Designing a minibinder for a tRNA-specific adenosine deaminase

A loop tryptophan offers the largest side chain at this site on the target, a tRNA-specific adenosine deaminase from unclassified Cyanobacteriota. The rest of the site mixes hydrophobic and polar residues across strands and loops.

Target sequence: MDRAIEVAQQALPGDVPVGCIILDNSHQVISEGWNRRELDNSIIAHAEMLAIQQANEKLGQWRLQACTLVVTLEPCPMCASAIIQARIGQVVFGAWDPVVGALGSATDLRQLYWPGKPLADCGLQVLGGIEEARCRQLLTSFFEEKR

Starting 70-residue binder: MWRIIIEEGLKEPDSERVGEQLIEIIKFNLRTTKKKKDKIEMLETIIELAKEAKFEQIVLAASDELAKLA

Co-folded model of the target and the binder:
């Protein structure tokens, strides 16, 4: 989580500071992404989406099944779907997002992709609330300082 | 593979909510591990890491699972 928080701070002042890293099964960081929606004028330029794209390019494949994604904010429905479709095995996130969080708060896309399965038995393992106070402070500081 | 997610969770030893999620992850990895020897090694490693992190909820839960394998 510490690295994802550092990555989040690379976001420009106009972008919500969300940071994401992807780790391989050897604990090596293979990609990093931060929110670039305003910078790139792109609604899909979320930290998770950029980290996934970089990991695909680095590994030369679309499957990330041996990987762990670590992100400072609970993935939205777009990013949660991308994580599942990329076959990522594990997600760790910081702050829960009660508004649009799609891995346990507002909804859980594991229910869509594994209908009828208990969440604990789905093909994606999810752990939320890691360094939650620090990850929430990134967002609180941004919205209080927003211009 | 399970080690990364467990190690991240052990950073929150005072969070019952994190502890509950970790317990389900441990149980999932036990169900998906075929060899009893490998289950024992996983649980012994988790207990050691949880003791170092002072995550008592996880020390107790992993010890209970290990006792069931005896």
């Amino acid at each position: 989580m510490d690295r994802a928080i550092e990555v989040a701070q690379q976001a420009l002042p106009g972008d919500v500071p969300v940071g994401c890293i992807i780790l391989d099964n050897s604990h090596q960081v293979i990609s990093e992404g931060w929110n670039r929606r305003e910078l790139d004028n792109s609604i899909i330029a979320h930290a998770e989406m950029l980290a996934i794209q970089q990991a695909n390019e680095k590994l030369g494949q679309w499957r990330l099944q041996a990987c762990t994604l670590v992100v400072t904010l609970e993935p939205c429905p777009m990013c949660a779907s991308a994580i599942i479709q990329a076959r990522i095995g594990q997600v760790v996130f910081g702050a829960w997002d009660p508004v649009v969080g799609a891995l346990g708060s507002a909804t859980d896309l594991r229910q869509l992709y594994w209908p009828g399965k208990p969440l604990a038995d789905c093909g994606l393992q999810v752990l939320g609330g890691i360094e939650e106070a620090r990850c929430r402070q990134l967002l609180t500081s941004f919205f209080e300082e927003k211009r | 593979m399970w080690r990364i997610i467990i190690e991240e969770g052990l950073k929150e030893p005072d969070s019952e909510r994190v502890g509950e999620q970790l317990i389900e992850i441990i149980k999932f990895n036990l169900r998906t591990t075929k060899k009893k020897k490998d289950k024992i090694e996983m649980l012994e490693t988790i207990i050691e890491l949880a003791k170092e992190a002072k995550f008592e909820q996880i020390v107790l839960a992993a010890s209970d699972e290990l006792a069931k394998l005896a």

The binder's first helix lies against target L23, H27, T68, Q90 and V92, and its second against target W96, D121, Q125 and L127. Every structure and change in binding described here comes from computation, not measurement. Each candidate makes one or two swaps in the incumbent, the best design so far.

Problem: What follows from E8->R in the first helix and E12->D in the loop after it?

Solution: Computed binding goes down sharply. Binder E8 and E12 originally hydrogen-bond to the backbones of target M1 and E131, respectively. The candidate cannot be placed reliably, so neither swap can be singled out.

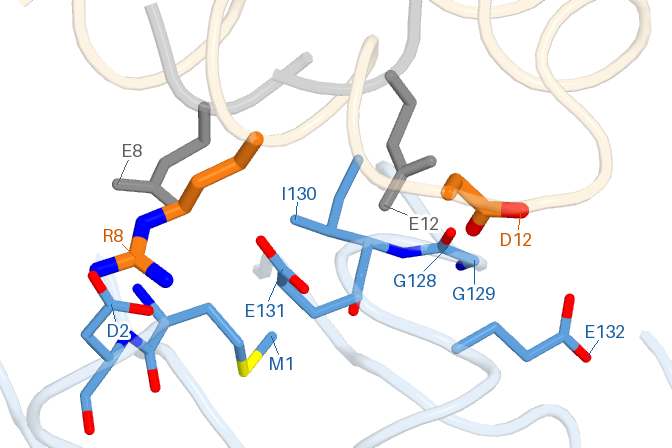
E8->R and E12->D overlaid on the earlier pose, with old side chains gray, new ones orange, and target residues, including M1, I130 and E131, blue. The close-ups each come from a single predicted structure, whose polar contacts are dashed; the text follows the consensus of the predictions, so the two can differ.

Problem: How about E12->N with R17->Y in the second helix?

Solution: Computed binding goes down. N12 keeps the contacts with target I130 and E131, and Y17 rests on target W96 as arginine did. Binder Q21 loses its own contact with W96, which may contribute.

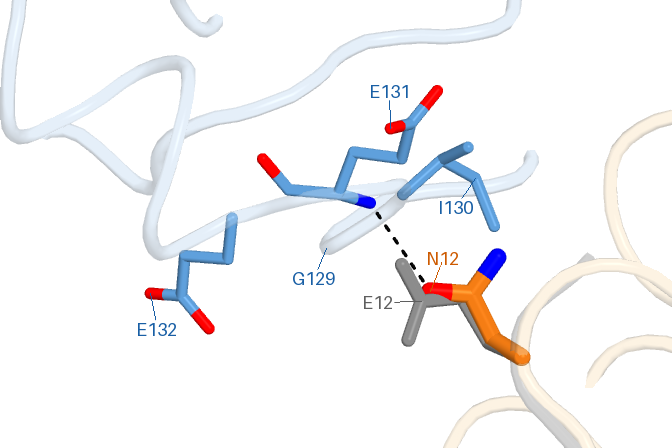
E12->N beside target I130 and E131.

Problem: What do I4->Y in the first helix and F28->S in the second do?

Solution: Computed binding goes up, and this candidate becomes the incumbent. Y4 covers target L23, H27 and T68, like isoleucine. Where F28 leaned on target D121 and Q125, S28 hydrogen-bonds to D121 and the A120 backbone. These bonds may help, though neither swap is tested alone.

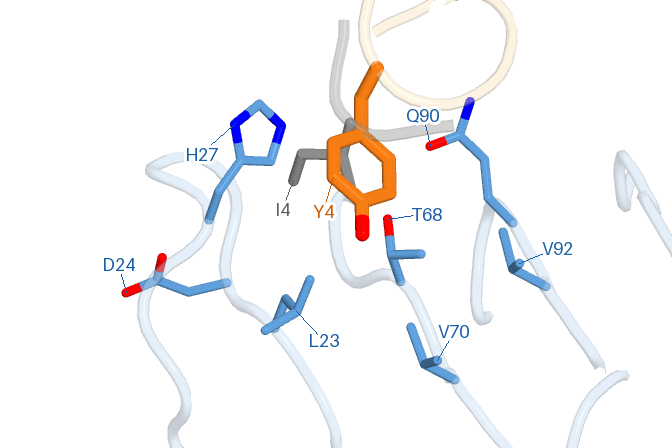
I4->Y among target L23, H27 and T68.

Problem: How does E8->N fare alongside R17->M?

Solution: Computed binding drops steeply. Position 8 now only grazes the target with either side chain, and M17 still meets target W96. Binder M1 loses packing against target A66 and Q90, but the contacts hardly explain so large a fall.

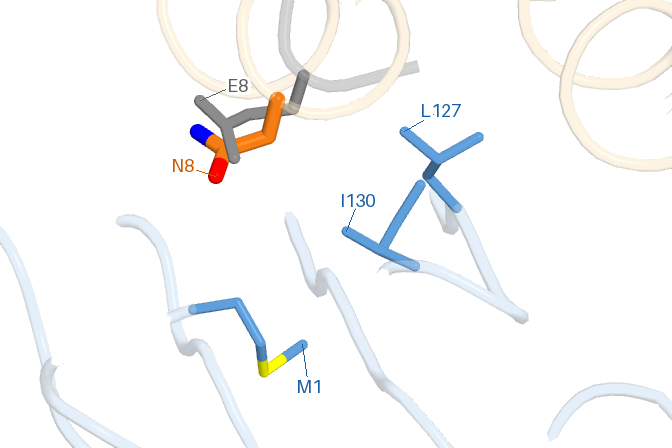
E8->N near target M1, L127 and I130.

Problem: What happens with Y4->R alone?

Solution: It lowers computed binding. Arginine hydrogen-bonds to target H27, T68 and the backbones of D24 and N25, but gives up tyrosine's contact with L23. The polar bonds apparently cannot replace that hydrophobic packing.

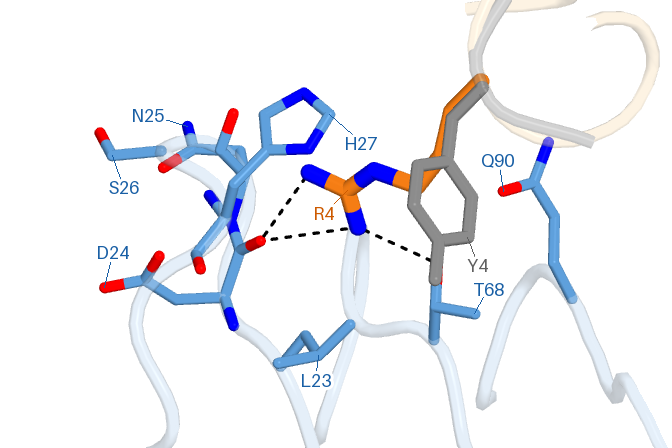
Y4->R with target L23, D24, N25, H27 and T68.

Problem: What if E12->D accompanies the reversal S28->F?

Solution: Computed binding goes far down. Aspartate, one carbon shorter than glutamate, loses hold of target I130 and the E131 backbone. F28 trades serine's hydrogen bonds for packing against target D121 and Q125. Either loss could matter.

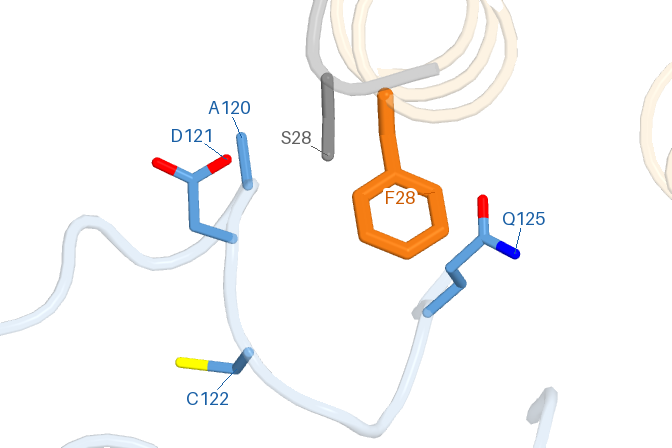
S28->F beside target A120, D121 and Q125.

Problem: Which way does I25->V in the second helix move things?

Solution: Down goes computed binding, by a wide margin. Both side chains only brush target Q125 and V126. Binder S28 loses its hydrogen bond to target D121, so isoleucine's extra carbon may help seat the helix.

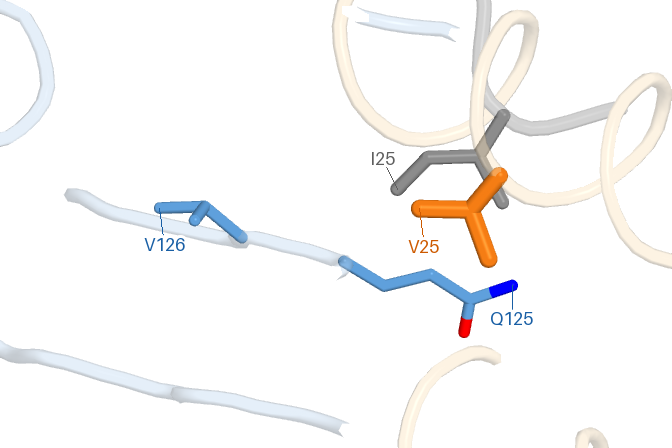
I25->V near target Q125 and V126.

Problem: What comes of Q21->W and R31->E, both in the second helix?

Solution: Computed binding falls heavily, and no dependable pose emerges. In the incumbent, Q21 touches target W96 and L127 and hydrogen-bonds to the G128 backbone, while R31 forms a salt bridge with target D121. Excess bulk and charge repulsion are both plausible causes.

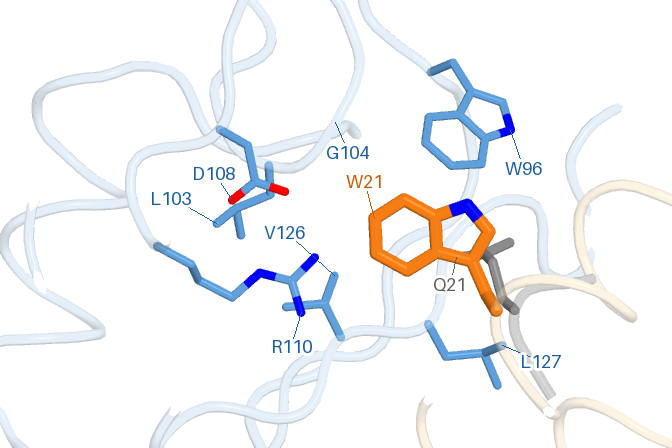
Q21->W with target W96, V126 and L127.

Problem: And V18->Y, earlier in that helix?

Solution: The result is a large drop in computed binding. Valine nestles against target G129 and I130, where an aromatic ring may not fit, though the candidate's placement is too uncertain to tell.

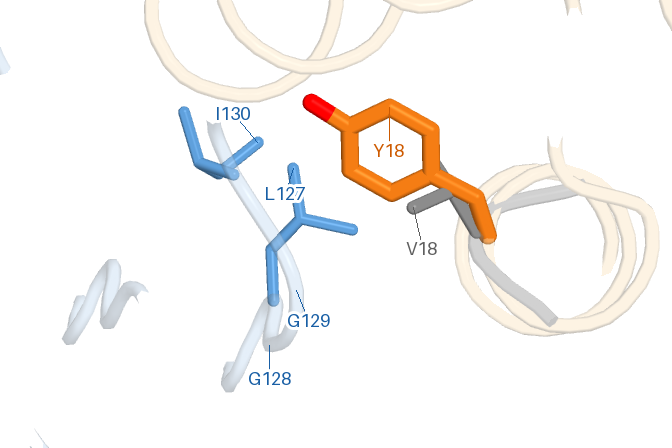
V18->Y beside target G129 and I130.

Problem: How does Y4->M compare with the incumbent?

Solution: Computed binding goes down. Methionine keeps target H27 and T68 but misses L23, just as arginine does. The shared loss suggests that reaching this leucine matters.

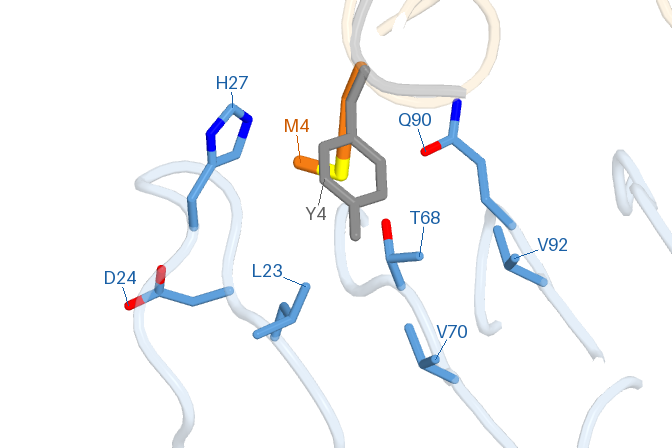
Y4->M among target L23, H27 and T68.

Problem: What about I5->V in the first helix together with Q21->A?

Solution: The pair sends computed binding far down. V5 retains target Q90 and L127 but loses V92 and Q125. A21 gives up target W96 and the G128 hydrogen bond, and scarcely reaches L127. Both smaller side chains probably leave gaps.

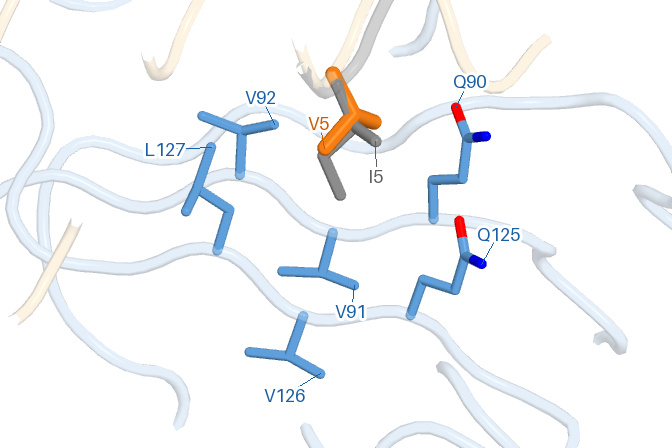
I5->V over target Q90, V92, Q125 and L127.

Problem: Where does E12->A lead when joined by L22->F in the second helix?

Solution: Computed binding declines sharply. Alanine keeps none of glutamate's contacts with target I130 and E131. F22, although larger than leucine, only skims target L127, where leucine packed against it.

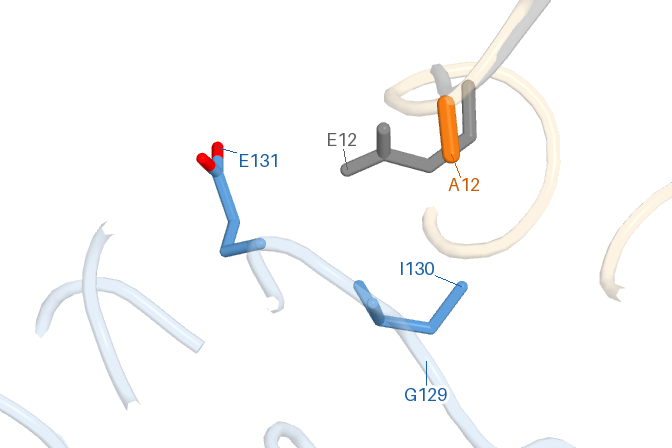
E12->A near target G129, I130 and E131.

Problem: What does Q21->M do by itself?

Solution: Computed binding plunges, leaving no trustworthy pose. Methionine is close to glutamine in size but lacks its amide. This points to the hydrogen bond with the target G128 backbone, a reading that also fits the tryptophan and alanine candidates.

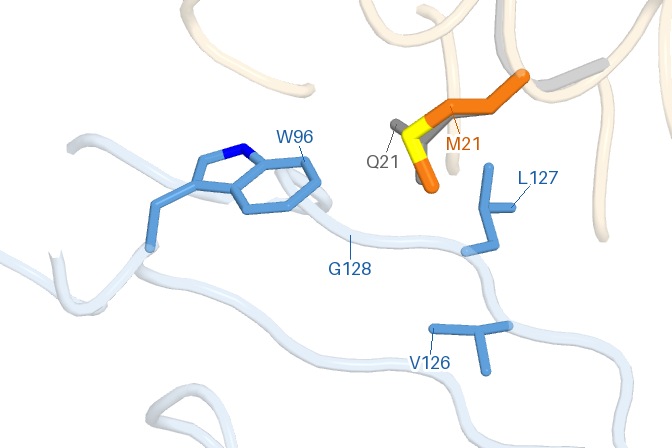
Q21->M overlaid on the earlier pose, with target W96, L127 and G128.

Problem: What is the effect of M1->S at the binder's N-terminus?

Solution: Computed binding rises, making this the incumbent. Serine keeps the main-chain hydrogen bond to target Q90 and sheds methionine's packing against A66 and Q90. The contacts do not explain the gain.

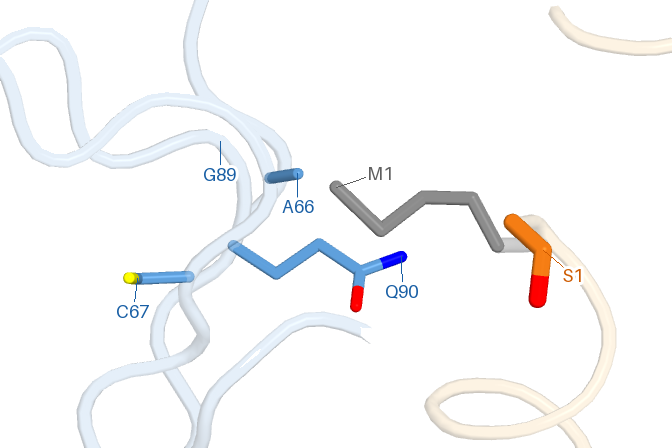
Binder M1->S beside target A66 and Q90.

Problem: How do E24->V and R31->L in the second helix fare?

Solution: Together they raise computed binding, and both are carried forward. E24 hardly reached target A120, whereas V24 sits against L119 and A120. L31 replaces the salt bridge to target D121 with packing against A120 and D121, while binder S28 loses its D121 bond. Hydrophobic cover of this loop seems to outweigh the lost polar contacts, though the credit cannot be divided.

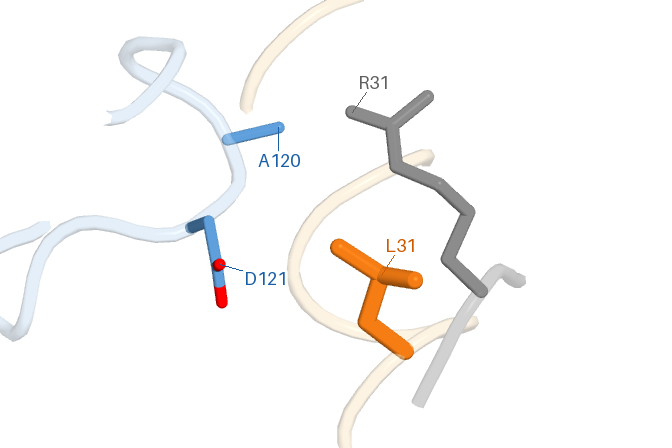
R31->L beside target A120 and D121.

Problem: What does S28->V bring?

Solution: Computed binding goes down steeply. Valine adds contact with target L119 but has no hydroxyl for the A120 backbone, and binder L31 slips off target D121. As with phenylalanine, extra packing seems a poor substitute for serine's hydrogen bond.

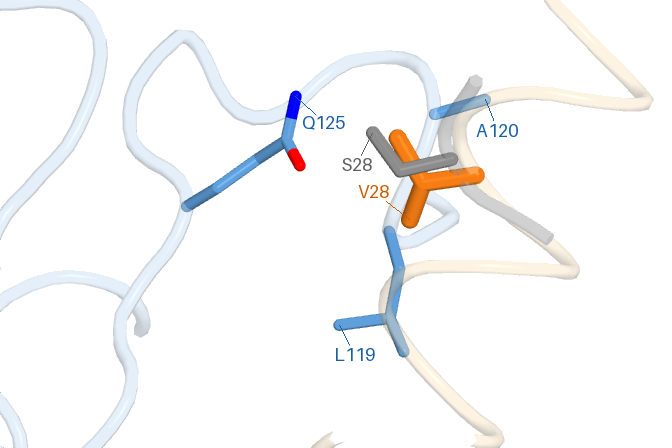
S28->V near target L119, A120 and Q125.

Problem: What if E8->I is paired with the reversal L31->R?

Solution: Computed binding falls. I8 gains packing against target V92, L127 and I130. R31 restores the salt bridge to target D121 but loses A120, and binder Y4 loses target T68. The losses may outweigh the gains, but the swaps cannot be judged separately.

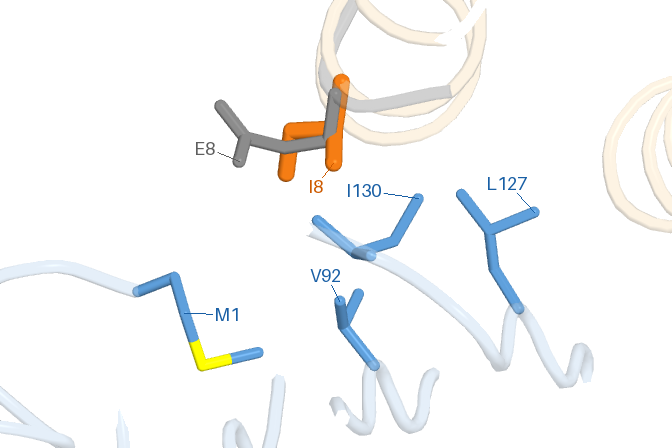
E8->I among target V92, L127 and I130.

The best design carries M1->S, I4->Y, E24->V, F28->S and R31->L. Its computed binding is far above the starting design's, and its interface is confidently predicted.

Final sequence: SWRYIIEEGLKEPDSERVGEQLIVIIKSNLLTTKKKKDKIEMLETIIELAKEAKFEQIVLAASDELAKLA

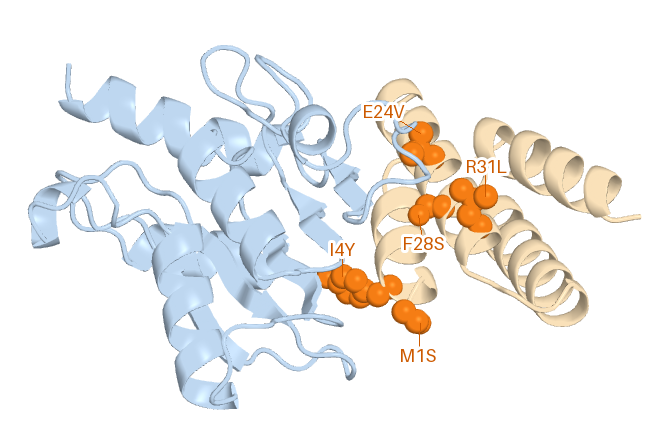
The final complex, with the target pale blue, the binder pale orange and side chains that differ from the start as orange spheres.

Against this target, the predictions favor polar side chains that reach its loop backbones: binder Q21 to target G128, S28 to A120 and, less certainly, E12 to E131. Around them, they favor tyrosine at binder position 4 reaching target L23, compact valine at 18 against target I130, and isoleucine at 25 beside target Q125 and L127. Paired swaps also support aliphatic residues at binder 5 and 22 on target L127, and at 24 and 31 along the target loop from L119 to D121. Serine is preferred to methionine at the binder's first position.

The predictions disfavor bulk at binder 18, a shorter side chain at 25, and nonpolar replacements at 21 or 28 that give up a hydrogen bond to the target's backbone.